Engineer: The target is Slr2117 protein from an unclassified Synechocystis.

Target sequence: MLITKQLFLSIKSKVKFYLWYLKYALKLASFKNIHQGEDCFIIGNGPSLNKMDLAKLNQYYTFGLNKIYLIFERVDLSLSYYVTVNRLVIEQCQNEIQNFRCPCFLEFTKSKDIIPFKENIYRLATTGRPYMFQTDITQKICEGNTVTYVAMQLAYYMGFKRVFLIGVDHNFKYSGNPNES

Starting binder: MRKLKLEKVDDEELIVYEIIDEDDDGKVVLRIEIDKDGNKVIDWGDMSEEEVKDVFNKNFKILI

Predicted starting complex, target first:
């Protein structure tokens, strides 16, 4: 019956969350308010970055997203944090992700069999629904159809007061680029 | 919990949204400035966790 299938899937989802929580929540909790009152940059991969002197960002706390490592050939930038929750990015970029020394925030179910354990790897629990802003990253974070939204929730939890989003080009006036909404 | 409202603010060069406290003479609690390239500045202000959740849940499509 449809109701029985929905109940089974609900129980399975709760078990997966509980197992994730037991193993990873305390590690994530260590980030709470460690940047209280500070500023950060969340750096997308949009072409507007070409207009910027990105090396100056080494003076600030930074979140790099997805394939940000592609700029390292032309820019000497050392990230404070790395974030990706996209399976294709994790699969395609697994070697580059493993080269980061900064904390890397990866979605748990998409990354657990691809990216091995390291002290700087943090496993997020995420959801596509309901749409919401999660203030406690030891709970499920809303993906919001964009990794930028995940990084915003991380920055909030870390206590950052001002968040500068750059390189998130195209279509903000249209509720984000075609792949974000 | 304060009565918070999202408003679009007129500006010549930017798209500006503010979350205001309707019970405190329109005090700005959160400000978002967006330029033509989509670069955004968010200043969280003094919202409680419950208020942040409420604001974003009500305005999800606008704020992300």
């Amino acid at each position: 019956m449809l109701i029985t299938k929905q109940l089974f899937l609900s129980i399975k989802s709760k078990v997966k969350f509980y197992l994730w929580y037991l193993k990873y929540a305390l590690k994530l909790a260590s980030f709470k308010n460690i940047h209280q009152g500070e500023d950060c940059f969340i750096i997308g991969n949009g072409p507007s970055l070409n207009k910027m002197d990105l090396a100056k960002l080494n003076q600030y706390y930074t979140f790099g997203l997805n394939k940000i490592y592609l700029i390292f050939e032309r820019v000497d930038l050392s990230l404070s944090y790395y974030v990706t929750v996209n399976r294709l990015v994790i699969e395609q970029c697994q070697n580059e992700i493993q080269n980061f020394r900064c904390p890397c925030f990866l979605e748990f179910t998409k990354s657990k069999d691809i990216i091995p354990f390291k002290e700087n790897i943090y496993r997020l629990a995420t959801t596509g629904r309901p749409y919401m802003f999660q203030t406690d990253i030891t709970q499920k974070i809303c993906e919001g159809n964009t990794v930028t939204y995940v990084a915003m929730q991380l920055a909030y939890y870390m206590g950052f007061k001002r968040v500068f989003l750059i390189g998130v080009d195209h279509n903000f006036k249209y509720s984000g680029n075609p792949n974000e909404s | 919990m304060r009565k918070l409202k999202l408003e679009k603010v007129d500006d010549e060069e930017l798209i500006v949204y503010e979350i205001i406290d309707e019970d405190d003479d329109g005090k700005v609690v959160l400000r978002i400035e967006i330029d033509k390239d989509g670069n955004k500045v968010i200043d969280w202000g003094d919202m409680s966790e419950e208020e942040v959740k409420d604001v974003f849940n009500k305005n999800f499509k606008i704020l992300i």

Analyst: All structures and binding effects here are inferred by computation, not observed.

Engineer: Consider N39L with I64W in the binder. Does predicted binding rise, fall or hold?

Analyst: It falls, so the starting design remains the reference. Binder N39, on the fourth strand, touches target I166 and hydrogen-bonds to the G167 backbone. Leucine cannot make that bond and meets L165 instead. Terminal W64 reaches beyond target Y149 to T148, M152 and F172, but binder D37 loses its salt bridge to K51. The lost polar contacts may outweigh the broader packing.

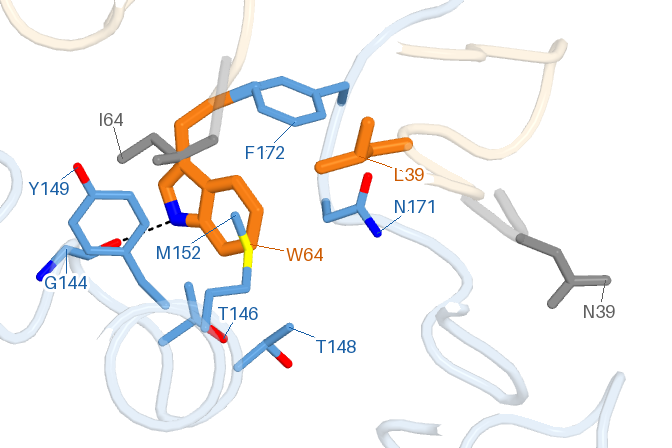
I64W and N39L with target Y149, M152 and F172, with old side chains gray, new ones orange and target residues blue. Dashes in these pictures mark polar contacts in a single prediction; only those that persist from model to model count as bonds in the text.

Engineer: Does the N39Y, E49Y mutant gain or lose affinity against the reference?

Analyst: It loses a great deal of predicted affinity. Binder E49, in the helix, originally rests against target T135. Neither tyrosine can be placed reliably, so contacts cannot explain the loss, though bulk may be a problem.

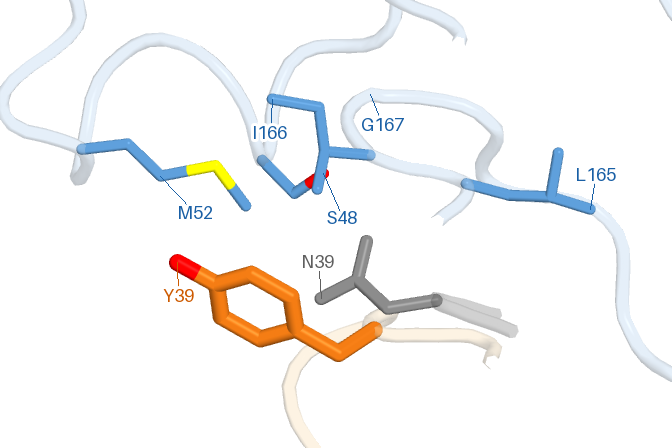
N39Y with target S48, I166 and G167.

Engineer: Does E49D with N59Y improve affinity?

Analyst: Yes, predicted affinity improves greatly, and this becomes the reference. Binder D49 keeps target T135 and adds a hydrogen bond to Y156, perhaps because the shorter side chain positions its carboxylate better. Helix position 59 has no lasting target contact before or after. Binder W44 also shifts a hydrogen bond from target F160 to K161. Aspartate offers the clearer explanation, but neither change is tested alone.

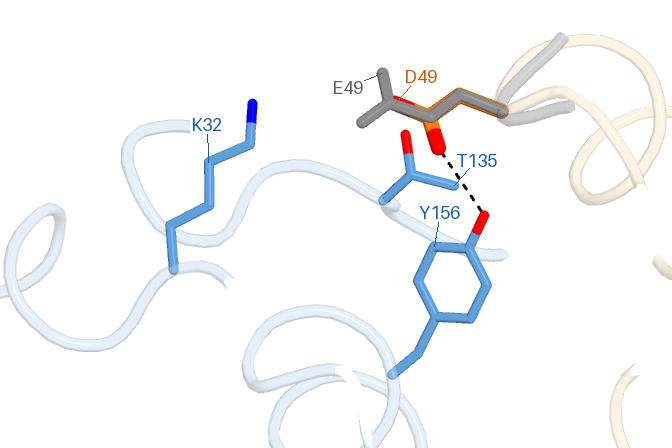
E49D with target T135 and Y156.

Engineer: Take D43E and W44I, on the fourth strand. What happens to binding?

Analyst: It is predicted to rise, and both changes carry forward. Binder E43 keeps the salt bridge to target K161 and now also lies along that lysine. I44 gives up tryptophan's contact with target F133 but retains Y156 and the backbone pairing with K161. Meanwhile binder N57 gains target M132 and a hydrogen bond to the F133 backbone. The smaller residue may let the helix settle differently.

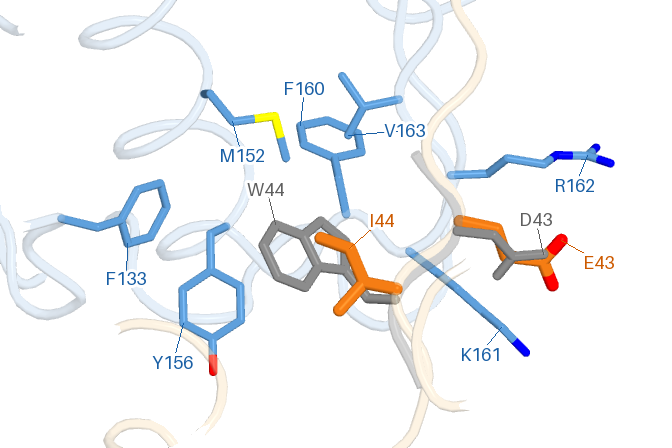
W44I and D43E with target F133, Y156, K161 and R162.

Engineer: Is affinity gained or lost with F56Y and F60Q in the helix?

Analyst: Neither, by prediction, so the reference stays. Binder Y56 meets target F133 and M152 just as phenylalanine does, suggesting room for a hydroxyl. Q60 trades target Y149 for Y131, so a ring there seems dispensable in this pairing.

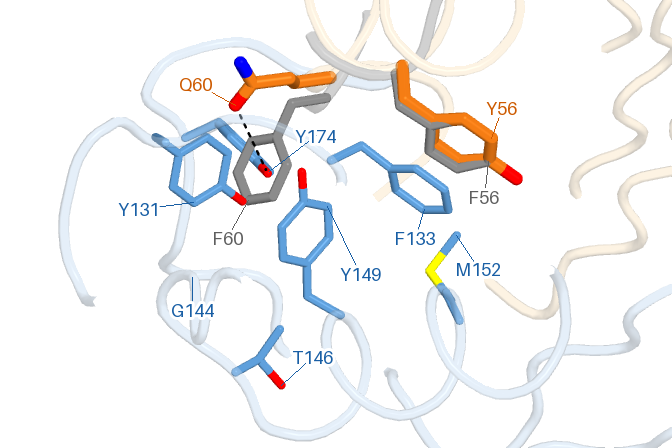
F56Y and F60Q with target Y131, F133, Y149 and M152.

Engineer: Would E43A with K53I strengthen binding?

Analyst: No, predicted affinity is steady. Binder A43 loses target K161, salt bridge included, and retains R162. In the helix, I53 touches target T135 as lysine does. Neither charge appears essential, unless the changes offset each other.

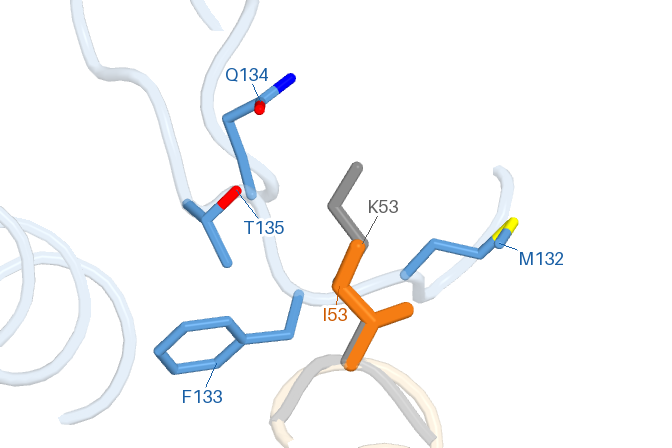
K53I with target F133 and T135.

Engineer: Consider D37A and N39H. Do they raise, lower or preserve binding?

Analyst: They preserve it in the model. Binder loop residue 37 loses its salt bridge to target K51 and only grazes S48 and D169. H39 keeps target I166, adds M52 and hydrogen-bonds to S48, which may compensate.

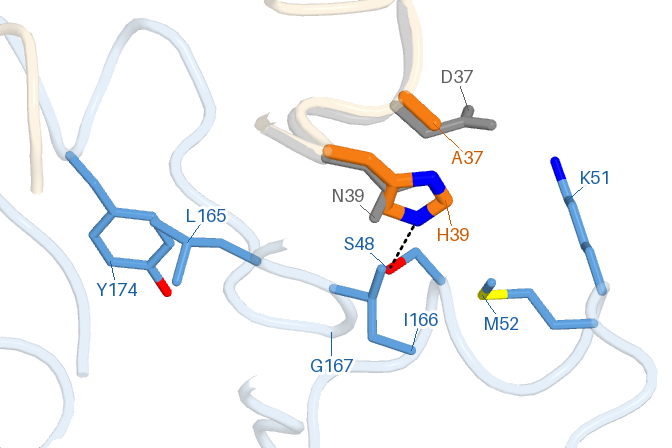
N39H and D37A with target S48, K51, M52 and I166.

Engineer: How does I44W with F60I compare with the reference?

Analyst: Predicted affinity is about equal. Binder W44 recovers target F133, while N57 loses its hold on M132 and F133. I60 has no stable target contact, but binder F56 picks up the vacated Y149. These exchanges may cancel, and they caution against crediting the earlier gain to I44 alone.

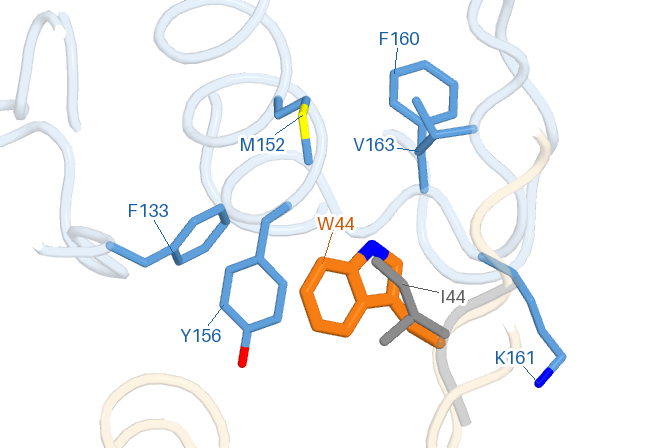
I44W with target F133, Y156 and K161.

Engineer: Do the binder loop changes D37W and S48I improve affinity?

Analyst: No, predicted affinity drops sharply. Binder W37 still touches target K51 but cannot form a salt bridge. Binder residue 48 goes from brushing target Y156 to lying against it, while D49 loses both T135 and its hydrogen bond to Y156. Since the D37A mutant tolerates losing the salt bridge, disruption around D49 or tryptophan's bulk seems more likely to be responsible.

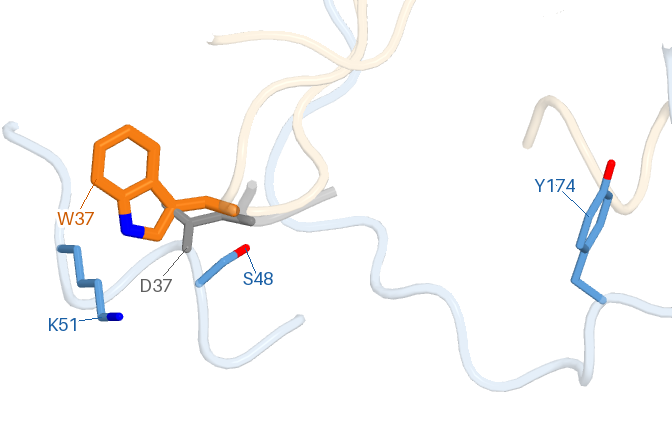
D37W with target S48 and K51.

Engineer: Which way does binding move with N39Q and V52Q?

Analyst: Far downward in the prediction. Binder Q39 keeps target I166 and adds M52, though D37 loses K51. In the helix, binder V52 fits against target F133, T135 and Y156, whereas glutamine retains only Y156. A polar amide probably suits that aromatic patch poorly, but its effect cannot be separated from that of N39Q.

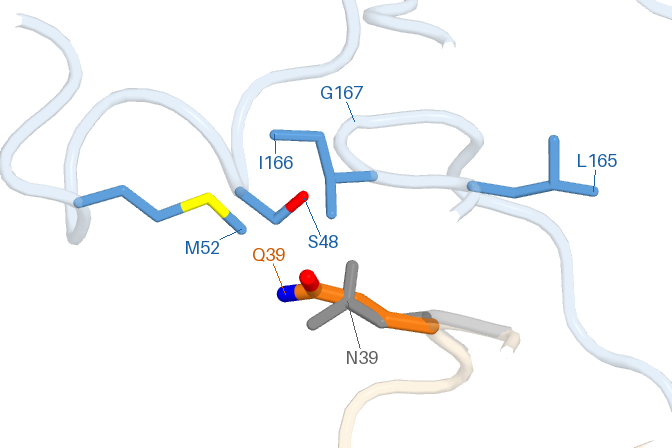
N39Q with target M52, I166 and G167.

Engineer: Does the D11E, F60Y mutant gain or lose affinity?

Analyst: The model shows no real difference. Binder loop position 11 has no consistent target contact either way. Y60 keeps target Y149, adds Y131 and G144, and hydrogen-bonds to the G144 backbone. The contacts don't explain why this brings no gain.

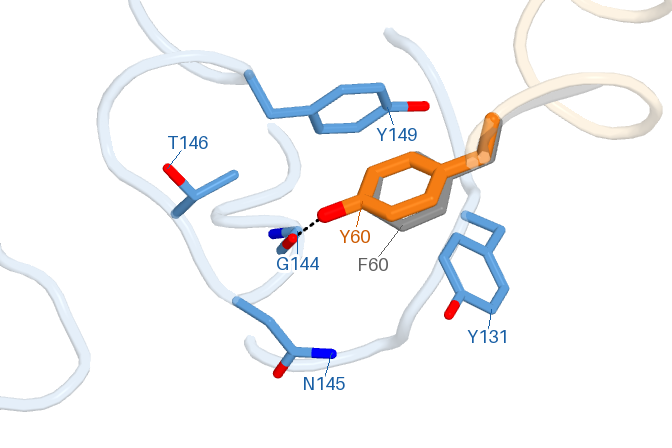
F60Y with target Y131, G144 and Y149.

Engineer: Is affinity improved by K53A and N57I in the helix?

Analyst: Yes, predicted affinity improves, making this the new reference. Binder residue 53 switches from target T135 to F133 as alanine. I57 gives up asparagine's hydrogen bond to the F133 backbone, but keeps M132 and adds Y131. Nonpolar side chains plausibly suit this aromatic and methionine surface, though the credit cannot be divided.

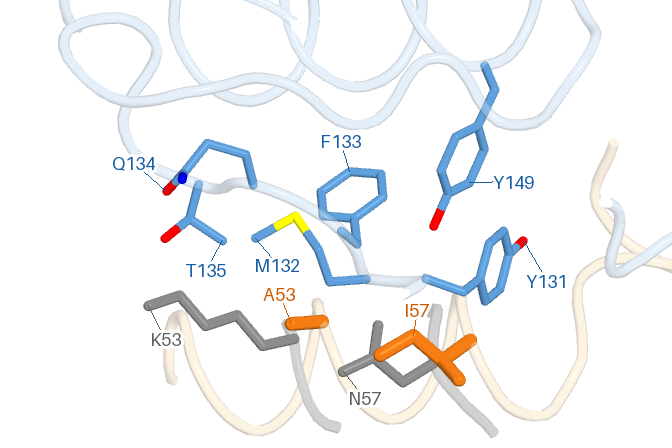
N57I and K53A with target Y131, M132, F133 and T135.

Engineer: Consider E43D with F60I. Does binding rise, fall or hold?

Analyst: It is predicted to fall. Binder D43 moves the salt bridge from target K161 to R162. In this reference, binder F60 touches target Y131, T146 and Y149, and isoleucine loses T146. F60I is tolerated earlier alongside I44W, so the cost may come from aspartate or from the altered helix contacts.

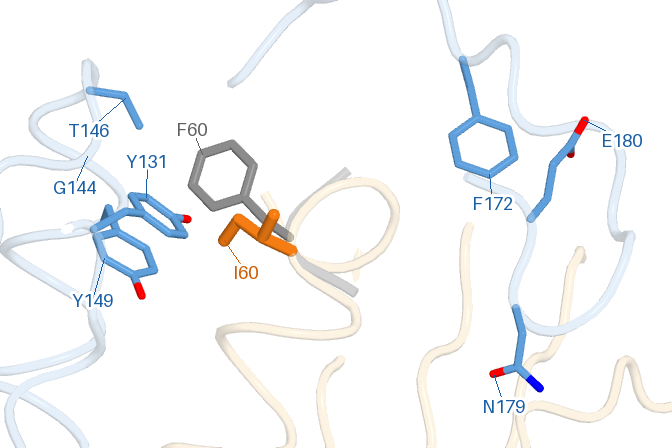
F60I with target Y131, T146 and Y149.

Engineer: Do G38P and I44V, on the fourth strand, gain or lose affinity?

Analyst: They lose heavily in the prediction. Binder G38 has no persistent target contact, and proline only skims target V168, D169 and H170. V44 keeps its backbone pairing with target K161 but no longer reaches Y156. Proline's rigid ring and missing amide hydrogen may distort the strand, and the shorter valine could add to the loss.

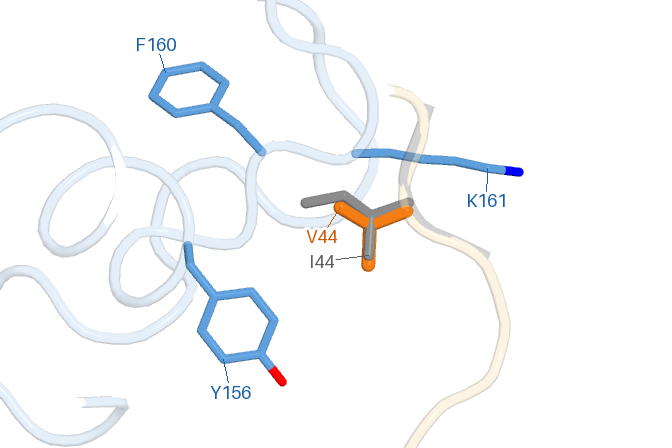
I44V with target Y156 and K161.

Engineer: Does E43Q with L63V make binding stronger?

Analyst: No, predicted affinity holds level. Binder Q43 exchanges the target K161 salt bridge for contact with R162. Near the helix end, V63 sits against target L165, which leucine hardly reaches, but binder I64 loses Y149 and M152. The gains and losses seem to balance.

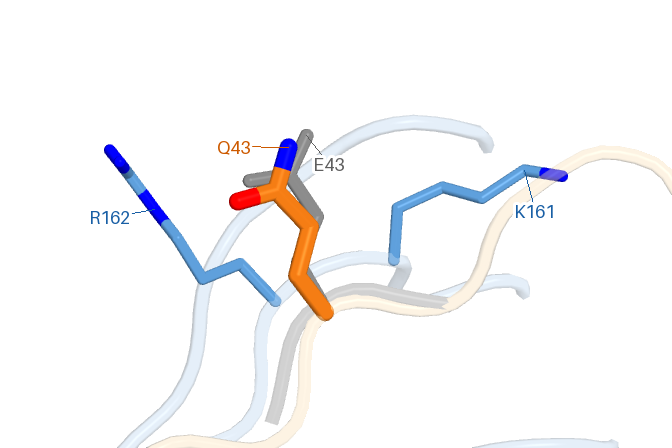
E43Q with target K161 and R162.

Engineer: Consider I42M and E43N on the fourth strand. What do they do to binding?

Analyst: They preserve predicted binding, so the reference stands. Binder M42 keeps the backbone pairing with target V163 and extends to M152. N43 replaces the K161 salt bridge with a hydrogen bond to R162. Binder I44 also loses target Y156, which suggests that this loss alone does not explain the G38P, I44V result.

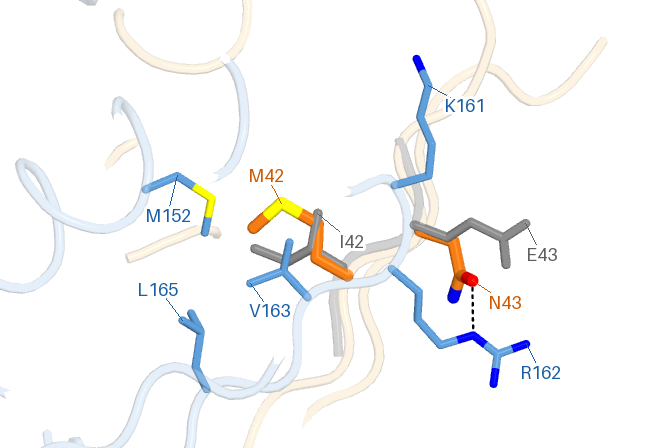
I42M and E43N with target M152, K161, R162 and V163.

Engineer: Which design is best overall?

Analyst: The one carrying D43E, W44I, E49D, K53A, N57I and N59Y. It is predicted to bind far better than the start, with a confidently modelled interface.

Final binder: MRKLKLEKVDDEELIVYEIIDEDDDGKVVLRIEIDKDGNKVIEIGDMSDEEVADVFIKYFKILI

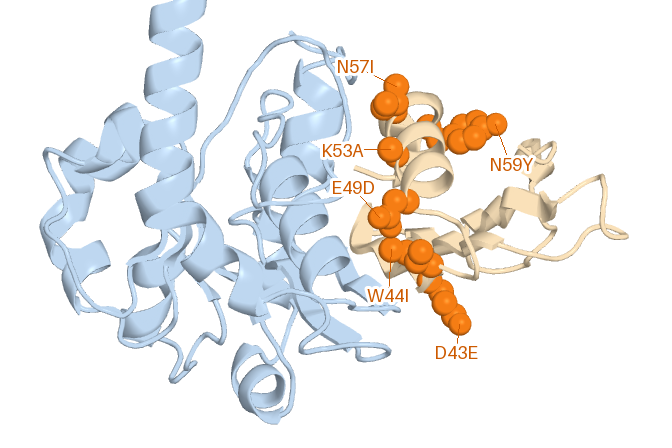
The whole final complex, with the target pale blue, the binder pale orange and side chains that differ from the start as orange spheres.

Engineer: What does this target want from a binder?

Analyst: The predictions favor a paired strand beside a largely nonpolar helix face. Binder K40, I42 and I44 pair through their backbones with target L165, V163 and K161, while V41 lies against R162 and F164. Isoleucine or methionine serves at binder position 42, and isoleucine or tryptophan at 44. Glutamate at 43 belongs to an improving pair, although mutants with alanine, glutamine or asparagine hold level.

On the helix, the predictions favor binder D49 bonding to target Y156, small nonpolar V52 and A53 against F133, an aromatic at 56 against F133 and M152, and I57 against Y131 and M132. Binder F60 and I64 cover target Y149, with position 60 accepting several side chains. Y59 comes along with D49 but has no evident interface role.

The changes to treat warily are proline at binder position 38, valine at 44, glutamine at 52, large residues at 37, 48, 49 or 64, leucine, tyrosine or glutamine at 39, and aspartate at 43 combined with isoleucine at 60. Each predicted loss comes from a pair of changes, so these warnings are firmest for the combinations tried.